Substitutions in a nanobody designed against a phage tail assembly chaperone

The target was a phage tail assembly chaperone from Pseudomonadota.

Target sequence: MNYKSLLKPNSAPTEIPALGQKVFVRRLSSTELDDYLKAIDRETDNDKLNVLGIELFLGALVNEDGSKPKKTDLPTVAELLAVHAPGDLKEAVMDVQRNSYGTLETARKN

Starting nanobody, numbered sequentially along the chain: EVQLVESGGGLVQAGGSLRLSCAASGSIDGLLMMGWYRQAPGKQRVVVASIRTSGKTYYSNSVKGRFTISRDNAKNTVYLQMNSLKPEDTAVYYCWLFNKSLDKYWGQGTQVTVSS

Modelled complex:
Amino acid sequence: MNYKSLLKPNSAPTEIPALGQKVFVRRLSSTELDDYLKAIDRETDNDKLNVLGIELFLGALVNEDGSKPKKTDLPTVAELLAVHAPGDLKEAVMDVQRNSYGTLETARKN
Amino acid sequence: EVQLVESGGGLVQAGGSLRLSCAASGSIDGLLMMGWYRQAPGKQRVVVASIRTSGKTYYSNSVKGRFTISRDNAKNTVYLQMNSLKPEDTAVYYCWLFNKSLDKYWGQGTQVTVSS
Repeated sequence: MNYKSLLKPNSAPTEIPALGQKVFVRRLSSTELDDYLKAIDRETDNDKLNVLGIELFLGALVNEDGSKPKKTDLPTVAELLAVHAPGDLKEAVMDVQRNSYGTLETARKN
Repeated sequence: EVQLVESGGGLVQAGGSLRLSCAASGSIDGLLMMGWYRQAPGKQRVVVASIRTSGKTYYSNSVKGRFTISRDNAKNTVYLQMNSLKPEDTAVYYCWLFNKSLDKYWGQGTQVTVSS
């Protein structure tokens, strides 16, 4: 048994509603989520905190078949900020995190 | 609304120790991380230490080995044990909290002064 096959995660994309439409997201890796928290750790500017969250959301987007979207098919952070309310953007970021963590994140806080 | 109250600051001689506390209260929508940063007079604020709910910690290089961050889960309280204090540690120390609603909150700060 070659356990390096474990480096190939076998999860289909999840369809979620985000920002007024249906999108497909992958589960973020433990390293990706930890790097996000390290960036939050160092960042004290609320506007830049919002940018970090939106970048996490964009990084989780995949095509329906799970392939990486073309760069030209993705909006920029600035474009999303220009058209979406802060609450809607936060909800999209929270949904990507929820999809990646499952149930662990929320249960330990109570 | 989350409120953060720092305590434990004060005047101490170089080589001494202080323990800072920060208690979070209010409508905390699930805690992800708590931490400390500091701002010396005329300087930009800098990261000191943080702790995730998993217990994983981060320290800036300037305090690593001298400062210890810890957390009391039952009280939503974070502590900063500061040992071997130097005059360079003189600053206002601010507590912060980041929650599952992706909001970051800041305390009013507590002054730490280390005399030579």

All structures and binding effects described here were computed, not measured.

The first design carried Leu32Asn, replacing a leucine in the binder's CDR1 loop that had no consistent contact with the target. The variant was predicted to lose much of the starting design's affinity. It could not be placed reliably on the target, and the contacts did not explain the loss, although the leucine may have supported the loop's shape.

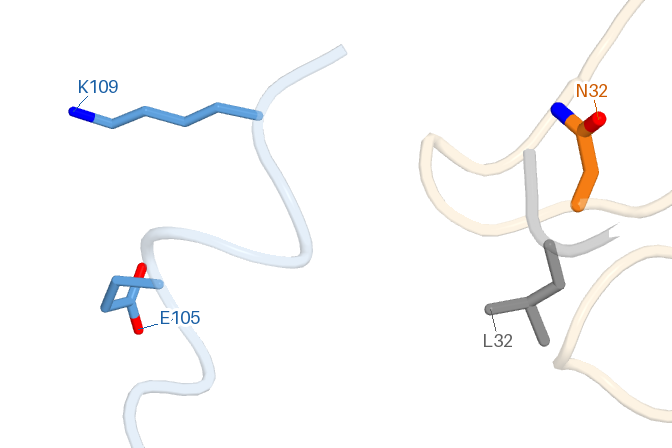
Leu32Asn is shown with the old side chain in gray, the new one in orange, and target residues Glu105 and Lys109 in blue. Throughout, dashed lines are the polar contacts of just the one model drawn; the description keeps to bonds found in a majority of the models.

Arg52Met/Ser54Tyr altered CDR2 of the starting design, where Arg52 lay against target Leu37 and formed a salt bridge with target Asp41, while Ser54 had no regular partner. The pair appeared to hurt predicted binding, and the new contacts were uncertain. Methionine cannot form the salt bridge, a plausible cause, but the tyrosine may also have contributed.

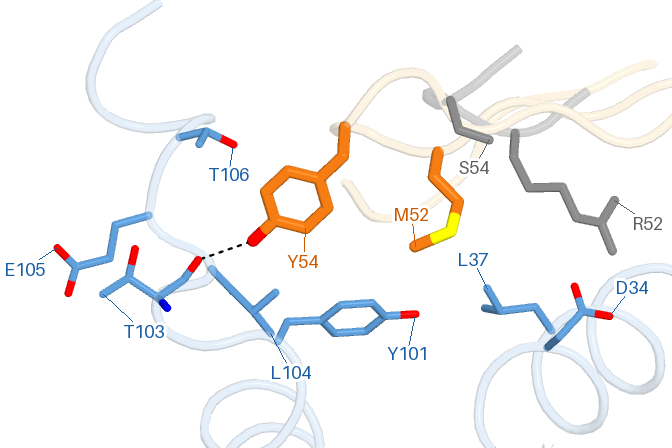
Arg52Met/Ser54Tyr is shown with target residues including Asp34, Leu37 and Tyr101.

Leu31Tyr/Lys104Arg replaced a CDR1 leucine without stable contacts and a CDR3 lysine that hydrogen-bonded to the target backbone at Ile40 and Glu43 and rested on target Leu49. The modelled complex showed severely impaired binding and no dependable arrangement. Arginine keeps the charge, but its broad, flat head may not have fitted where lysine's compact amine did; the tyrosine's share was unknown.

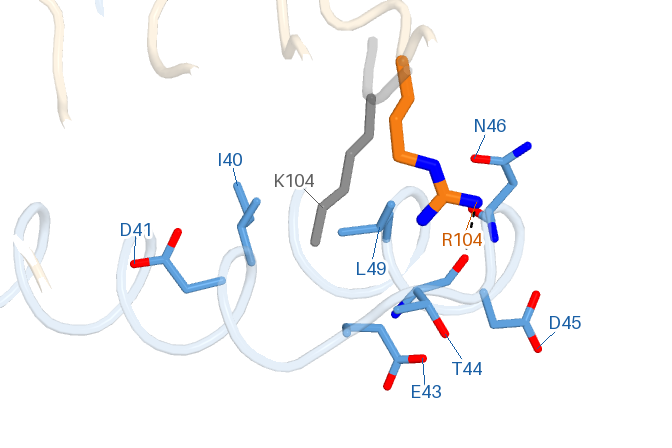
Lys104Arg is shown with target residues including Ile40, Glu43 and Leu49.

In Lys56Asn/Phe98Tyr, the original CDR2 lysine formed a salt bridge with target Asp34, and the CDR3 phenylalanine lay against target Ile40. Once both substitutions were introduced, the predicted interaction weakened sharply and its geometry became unclear. The lost charge, a hydroxyl added at a nonpolar contact, or both could have been responsible.

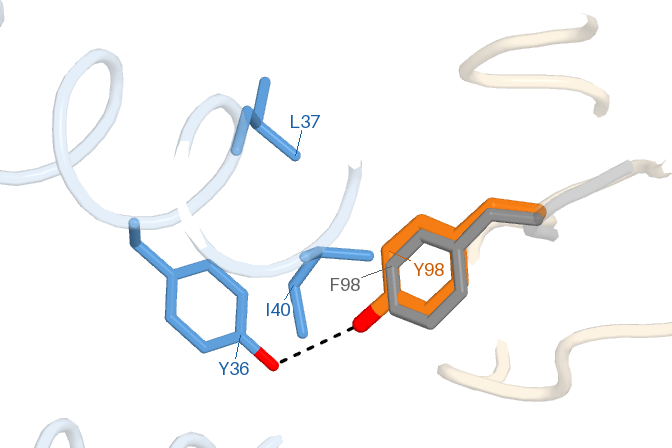
Phe98Tyr is shown with target Tyr36, Leu37 and Ile40.

Arg52Tyr/Ser101Arg removed the arginine paired with target Asp41 and added one in CDR3, where Ser101 grazed target Lys90 and Met94. The change was computed to reduce affinity, and no clear binding mode emerged. Besides losing the salt bridge, the binder may have been repelled by target Lys90.

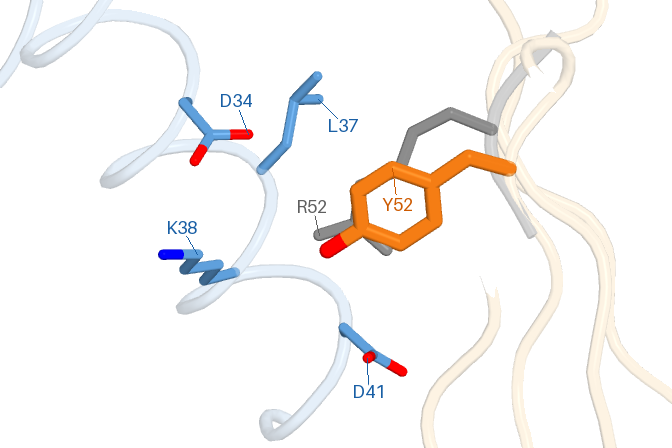
Arg52Tyr is shown with target Asp34, Leu37, Lys38 and Asp41.

Leu31Pro changed a CDR1 residue that had no lasting hold on the target. The prediction was essentially no gain and no loss, so the starting sequence remained the best design so far. Proline found no partner either, and tolerance of so restrictive a residue suggested that the leucine was dispensable.

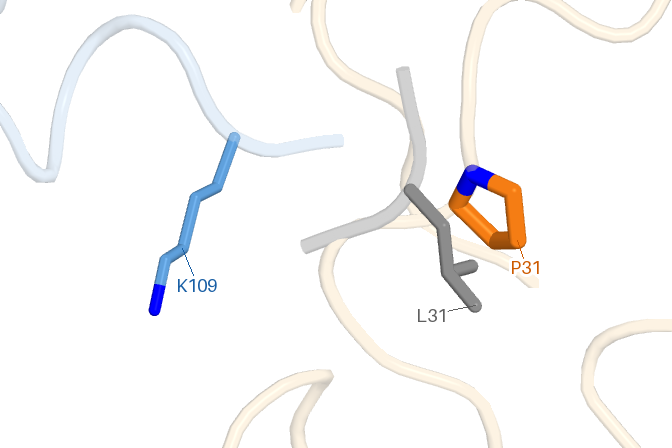
Leu31Pro is shown with target Lys109.

Phe98Arg put a charged side chain in place of the ring that met target Ile40. This variant was expected to lose a great deal of affinity. Its contacts could not be assigned, but arginine was probably a poor match for the nonpolar isoleucine.

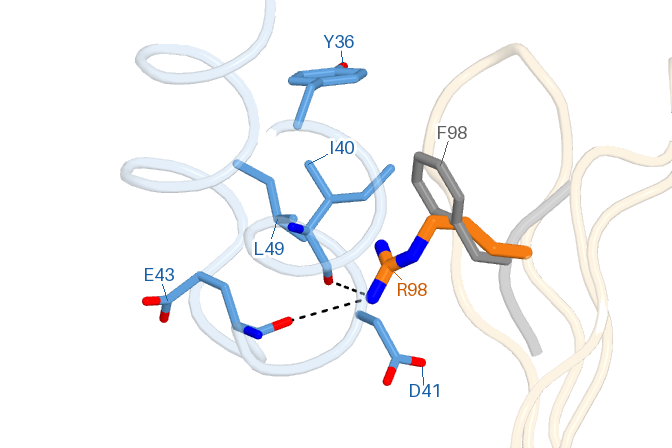
Phe98Arg is shown with target residues including Tyr36, Ile40 and Leu49.

Arg52Glu reversed the charge of the binder residue that contacted target Leu37 and Asp41. The substitution seemed to hurt modelled binding badly, leaving no trustworthy structure of the complex. The likely reason was that attraction to Asp41 had become repulsion.

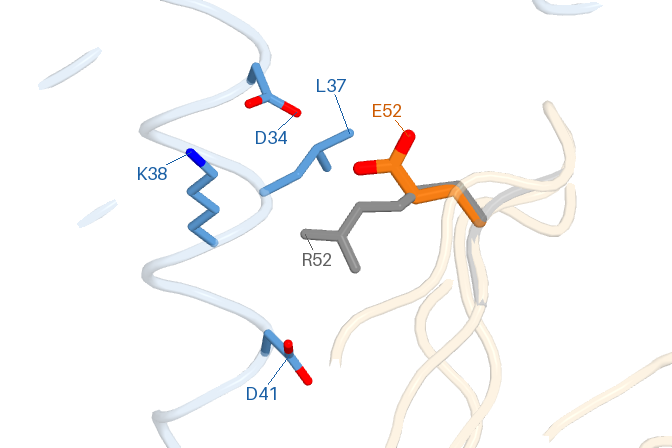
Arg52Glu, laid onto the earlier design's pose, is shown with target Asp34, Leu37, Lys38 and Asp41.

Ser50Asn/Phe98Glu replaced both the CDR2 serine hydrogen-bonded to target Asp41 and the ring beside target Ile40. Predicted binding was greatly impaired, and the binder's position was unresolved. Asparagine may have been too long to preserve the hydrogen bond, and glutamate too polar for Ile40, but their effects could not be separated.

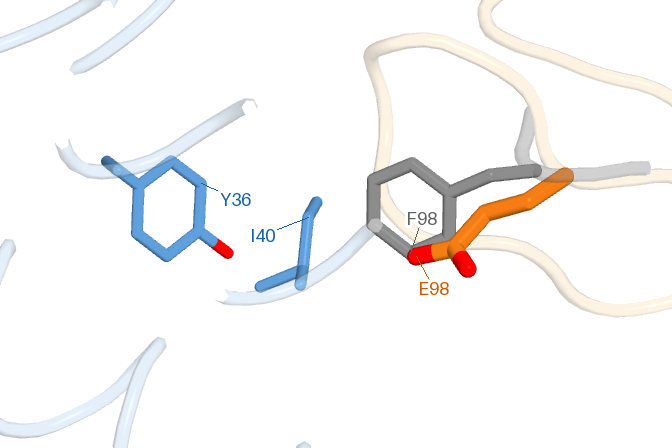
Phe98Glu is shown with target Tyr36 and Ile40.

Arg52Ile exchanged the arginine at target Leu37 and Asp41 for a branched hydrocarbon. With isoleucine in place, the computed interaction weakened. No reliable contacts were obtained, but nonpolar bulk apparently could not make up for the salt bridge.

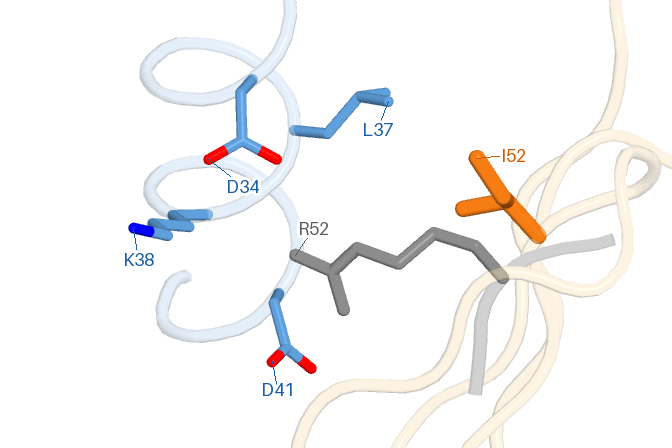
Arg52Ile is shown with target Asp34, Leu37, Lys38 and Asp41.

Leu32Tyr/Phe98Leu added a ring at a CDR1 position lacking regular contacts and removed the one against target Ile40. Together they were predicted to reduce affinity substantially, with no settled orientation for the binder. A disturbed CDR1 and poorer coverage of Ile40 were both possible causes.

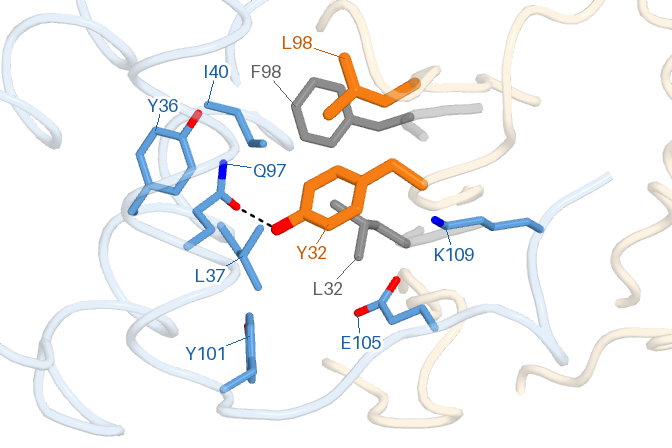
Leu32Tyr/Phe98Leu is shown with target residues including Tyr36, Leu37, Ile40 and Glu105.

Leu32Glu placed an acid at the same CDR1 position, where leucine had no consistent target partner. The variant was predicted to bind worse and was dropped. Its placement was uncertain and the contacts offered no explanation, though the result again suggested a structural role for leucine.

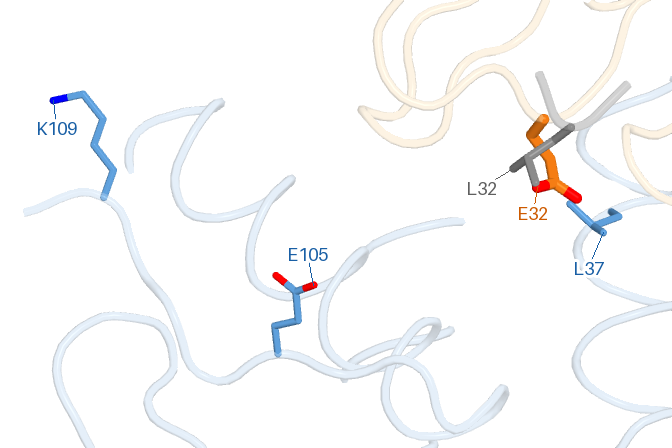
Leu32Glu is shown with target Leu37, Glu105 and Lys109.

Arg52Ser shortened the side chain that had reached target Leu37 and Asp41. The design was expected to lose affinity, and its interface was poorly defined. Like isoleucine, serine cost less than glutamate, consistent with one penalty for removing the positive charge and another for reversing it.

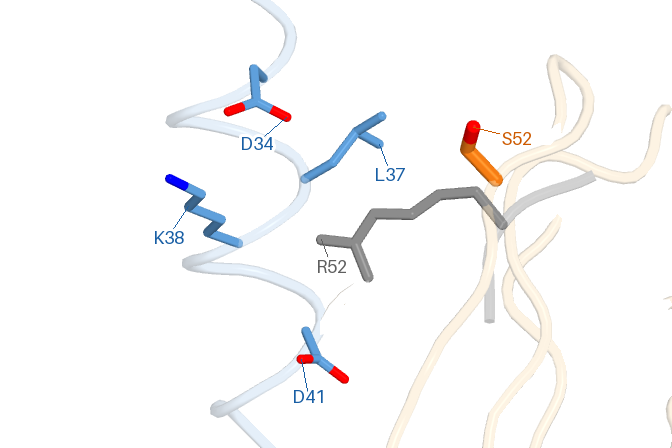
Arg52Ser is shown with target Asp34, Leu37, Lys38 and Asp41.

Phe98Leu, now alone, replaced the ring against target Ile40 with a smaller nonpolar group. It appeared to hurt predicted binding, and no firm pose was found. Hydrophobicity alone thus seemed insufficient here. The loss was milder than with Leu32Tyr/Phe98Leu, implying that the tyrosine had added a cost of its own.

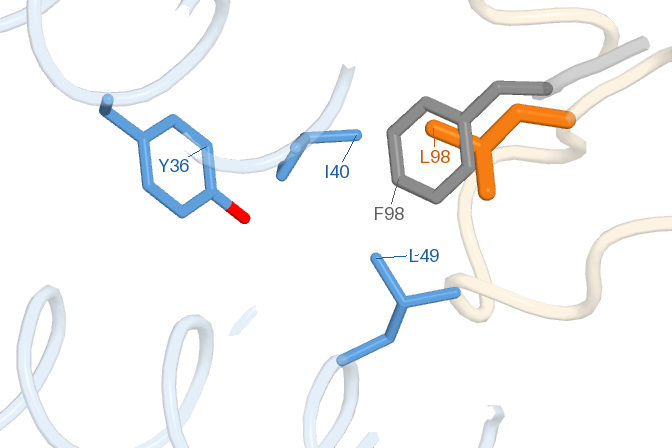
Phe98Leu is shown with target Tyr36, Ile40 and Leu49.

Leu102Asp changed the CDR3 leucine that sat against target Val93 and Met94. The computed complex showed impaired binding, leaving the starting sequence as the best design so far. The new contacts were indeterminate, but a short, charged side chain probably suited this nonpolar stretch of helix poorly.

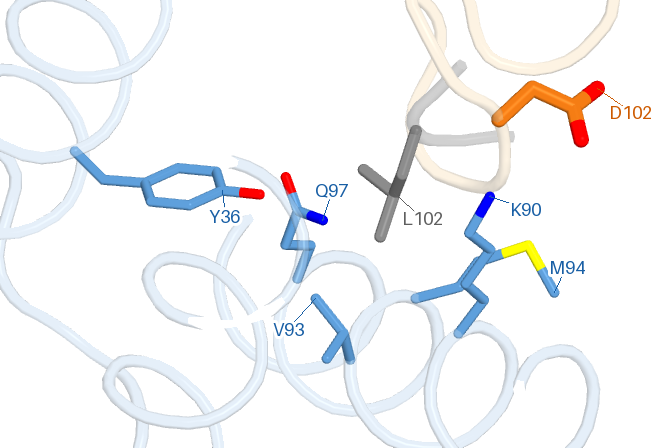
Leu102Asp is shown with target residues including Lys90, Val93 and Met94.

Met33Thr/Ser101Thr replaced a CDR1 methionine lying against target Leu37, Ile40 and Asp41, along with the serine that brushed target Lys90 and Met94. Once these were introduced, the predicted interaction strengthened greatly, and this became the best design so far. Thr33 only skimmed Leu37 and Asp41, Thr101 kept the serine's light contacts, and binder Tyr58 gained a hydrogen bond to target Asp34. A smaller residue at position 33 may have let CDR2 settle closer to the target helix, but neither substitution was tested alone.

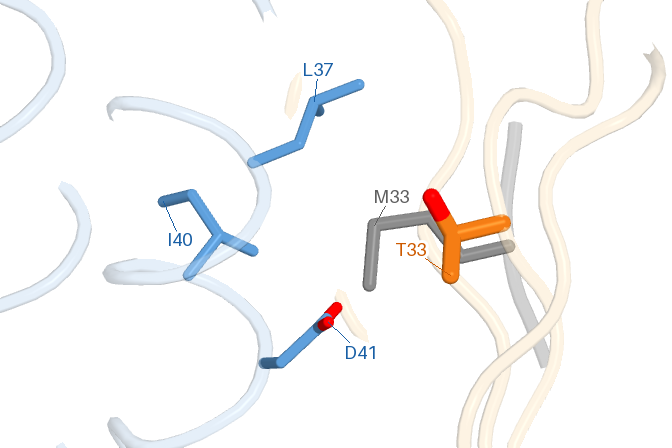
Met33Thr is shown with target Leu37, Ile40 and Asp41.

Leu31Val, made on top of Met33Thr/Ser101Thr, shortened a CDR1 residue that still had no stable target contact. The change was computed to enhance affinity and was carried forward. Valine did not engage the target either, but binder Thr101 now rested against target Met94. The benefit was therefore probably indirect, perhaps through a shift in how the loops sat.

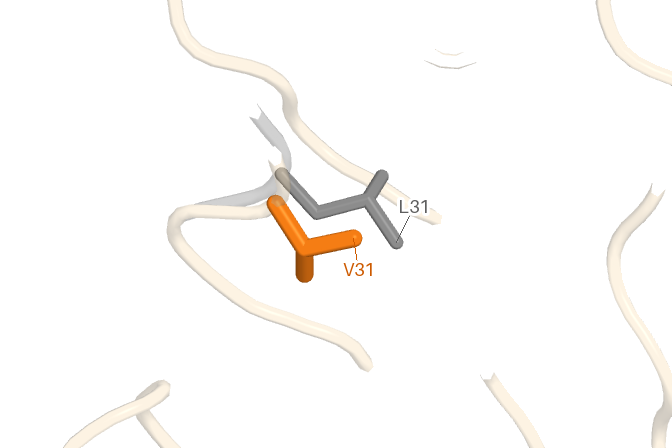
Leu31Val is shown, with no target residue near enough to be drawn.

Thr53Ala trimmed a CDR2 residue without a regular partner on the target. Against the best design so far, it brought no appreciable gain or loss in predicted binding and was not kept. Alanine likewise made no lasting contact, suggesting that the threonine side chain contributed little.

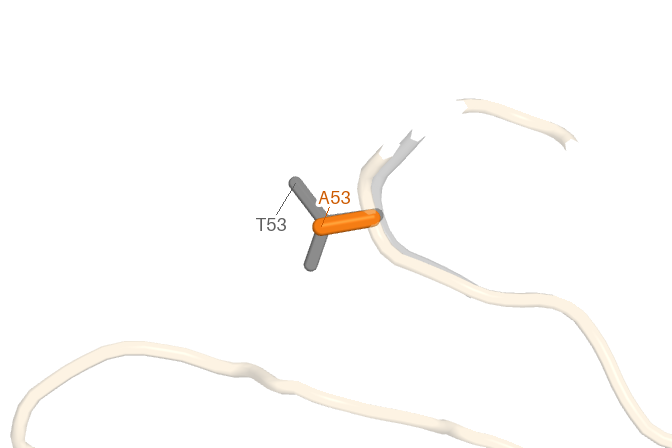
Thr53Ala is shown, with no target residue close enough to appear.

The best design overall carried Leu31Val/Met33Thr/Ser101Thr. Its interface was modelled with confidence, and it was predicted to bind far better than the starting nanobody.

Final sequence: EVQLVESGGGLVQAGGSLRLSCAASGSIDGVLTMGWYRQAPGKQRVVVASIRTSGKTYYSNSVKGRFTISRDNAKNTVYLQMNSLKPEDTAVYYCWLFNKTLDKYWGQGTQVTVSS

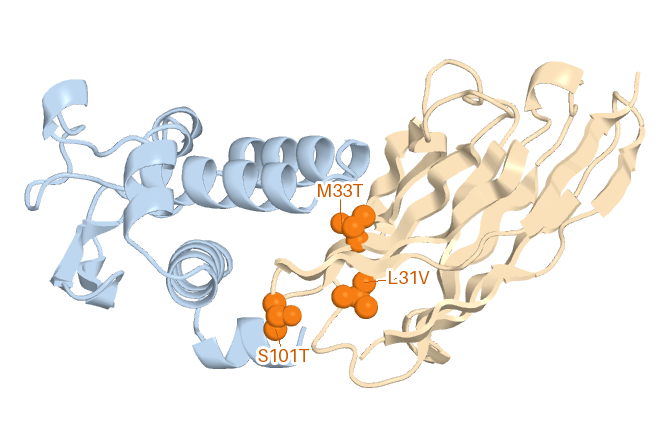
The whole final complex is shown with the target in pale blue, the binder in pale orange, and the side chains of Leu31Val/Met33Thr/Ser101Thr as orange spheres.

Taken together, the predictions favored positive charges and hydrogen-bond donors facing the target helix that bears Asp34 and Asp41. In the final model, binder Arg52 formed salt bridges with both aspartates, supported by Lys56 and Tyr58 at Asp34 and by Ser50 at Asp41. Binder Lys104 and Tyr37 hydrogen-bonded to the target backbone at the end of that helix, while binder Asp103 paired with target Lys90.

The predictions also favored two nonpolar anchors on the binder: phenylalanine at position 98, against target Tyr36, Leu37 and Ile40, and leucine at 102, against target Lys90, Val93 and Met94. Binder Val47, Trp96 and Trp106 added packing but were never varied. The gains came from modest side chains around these anchors, namely threonines at 33 and 101 as a pair and valine at 31. The models disfavored a neutral or especially an acidic residue at binder position 52, a charged or smaller residue at 98, aspartate at 102, and replacement of Leu32 despite its lack of stable contacts. Asparagine at 50 or 56, tyrosine at 98 and arginine at 104 were also suspect, although each was tested only alongside another substitution.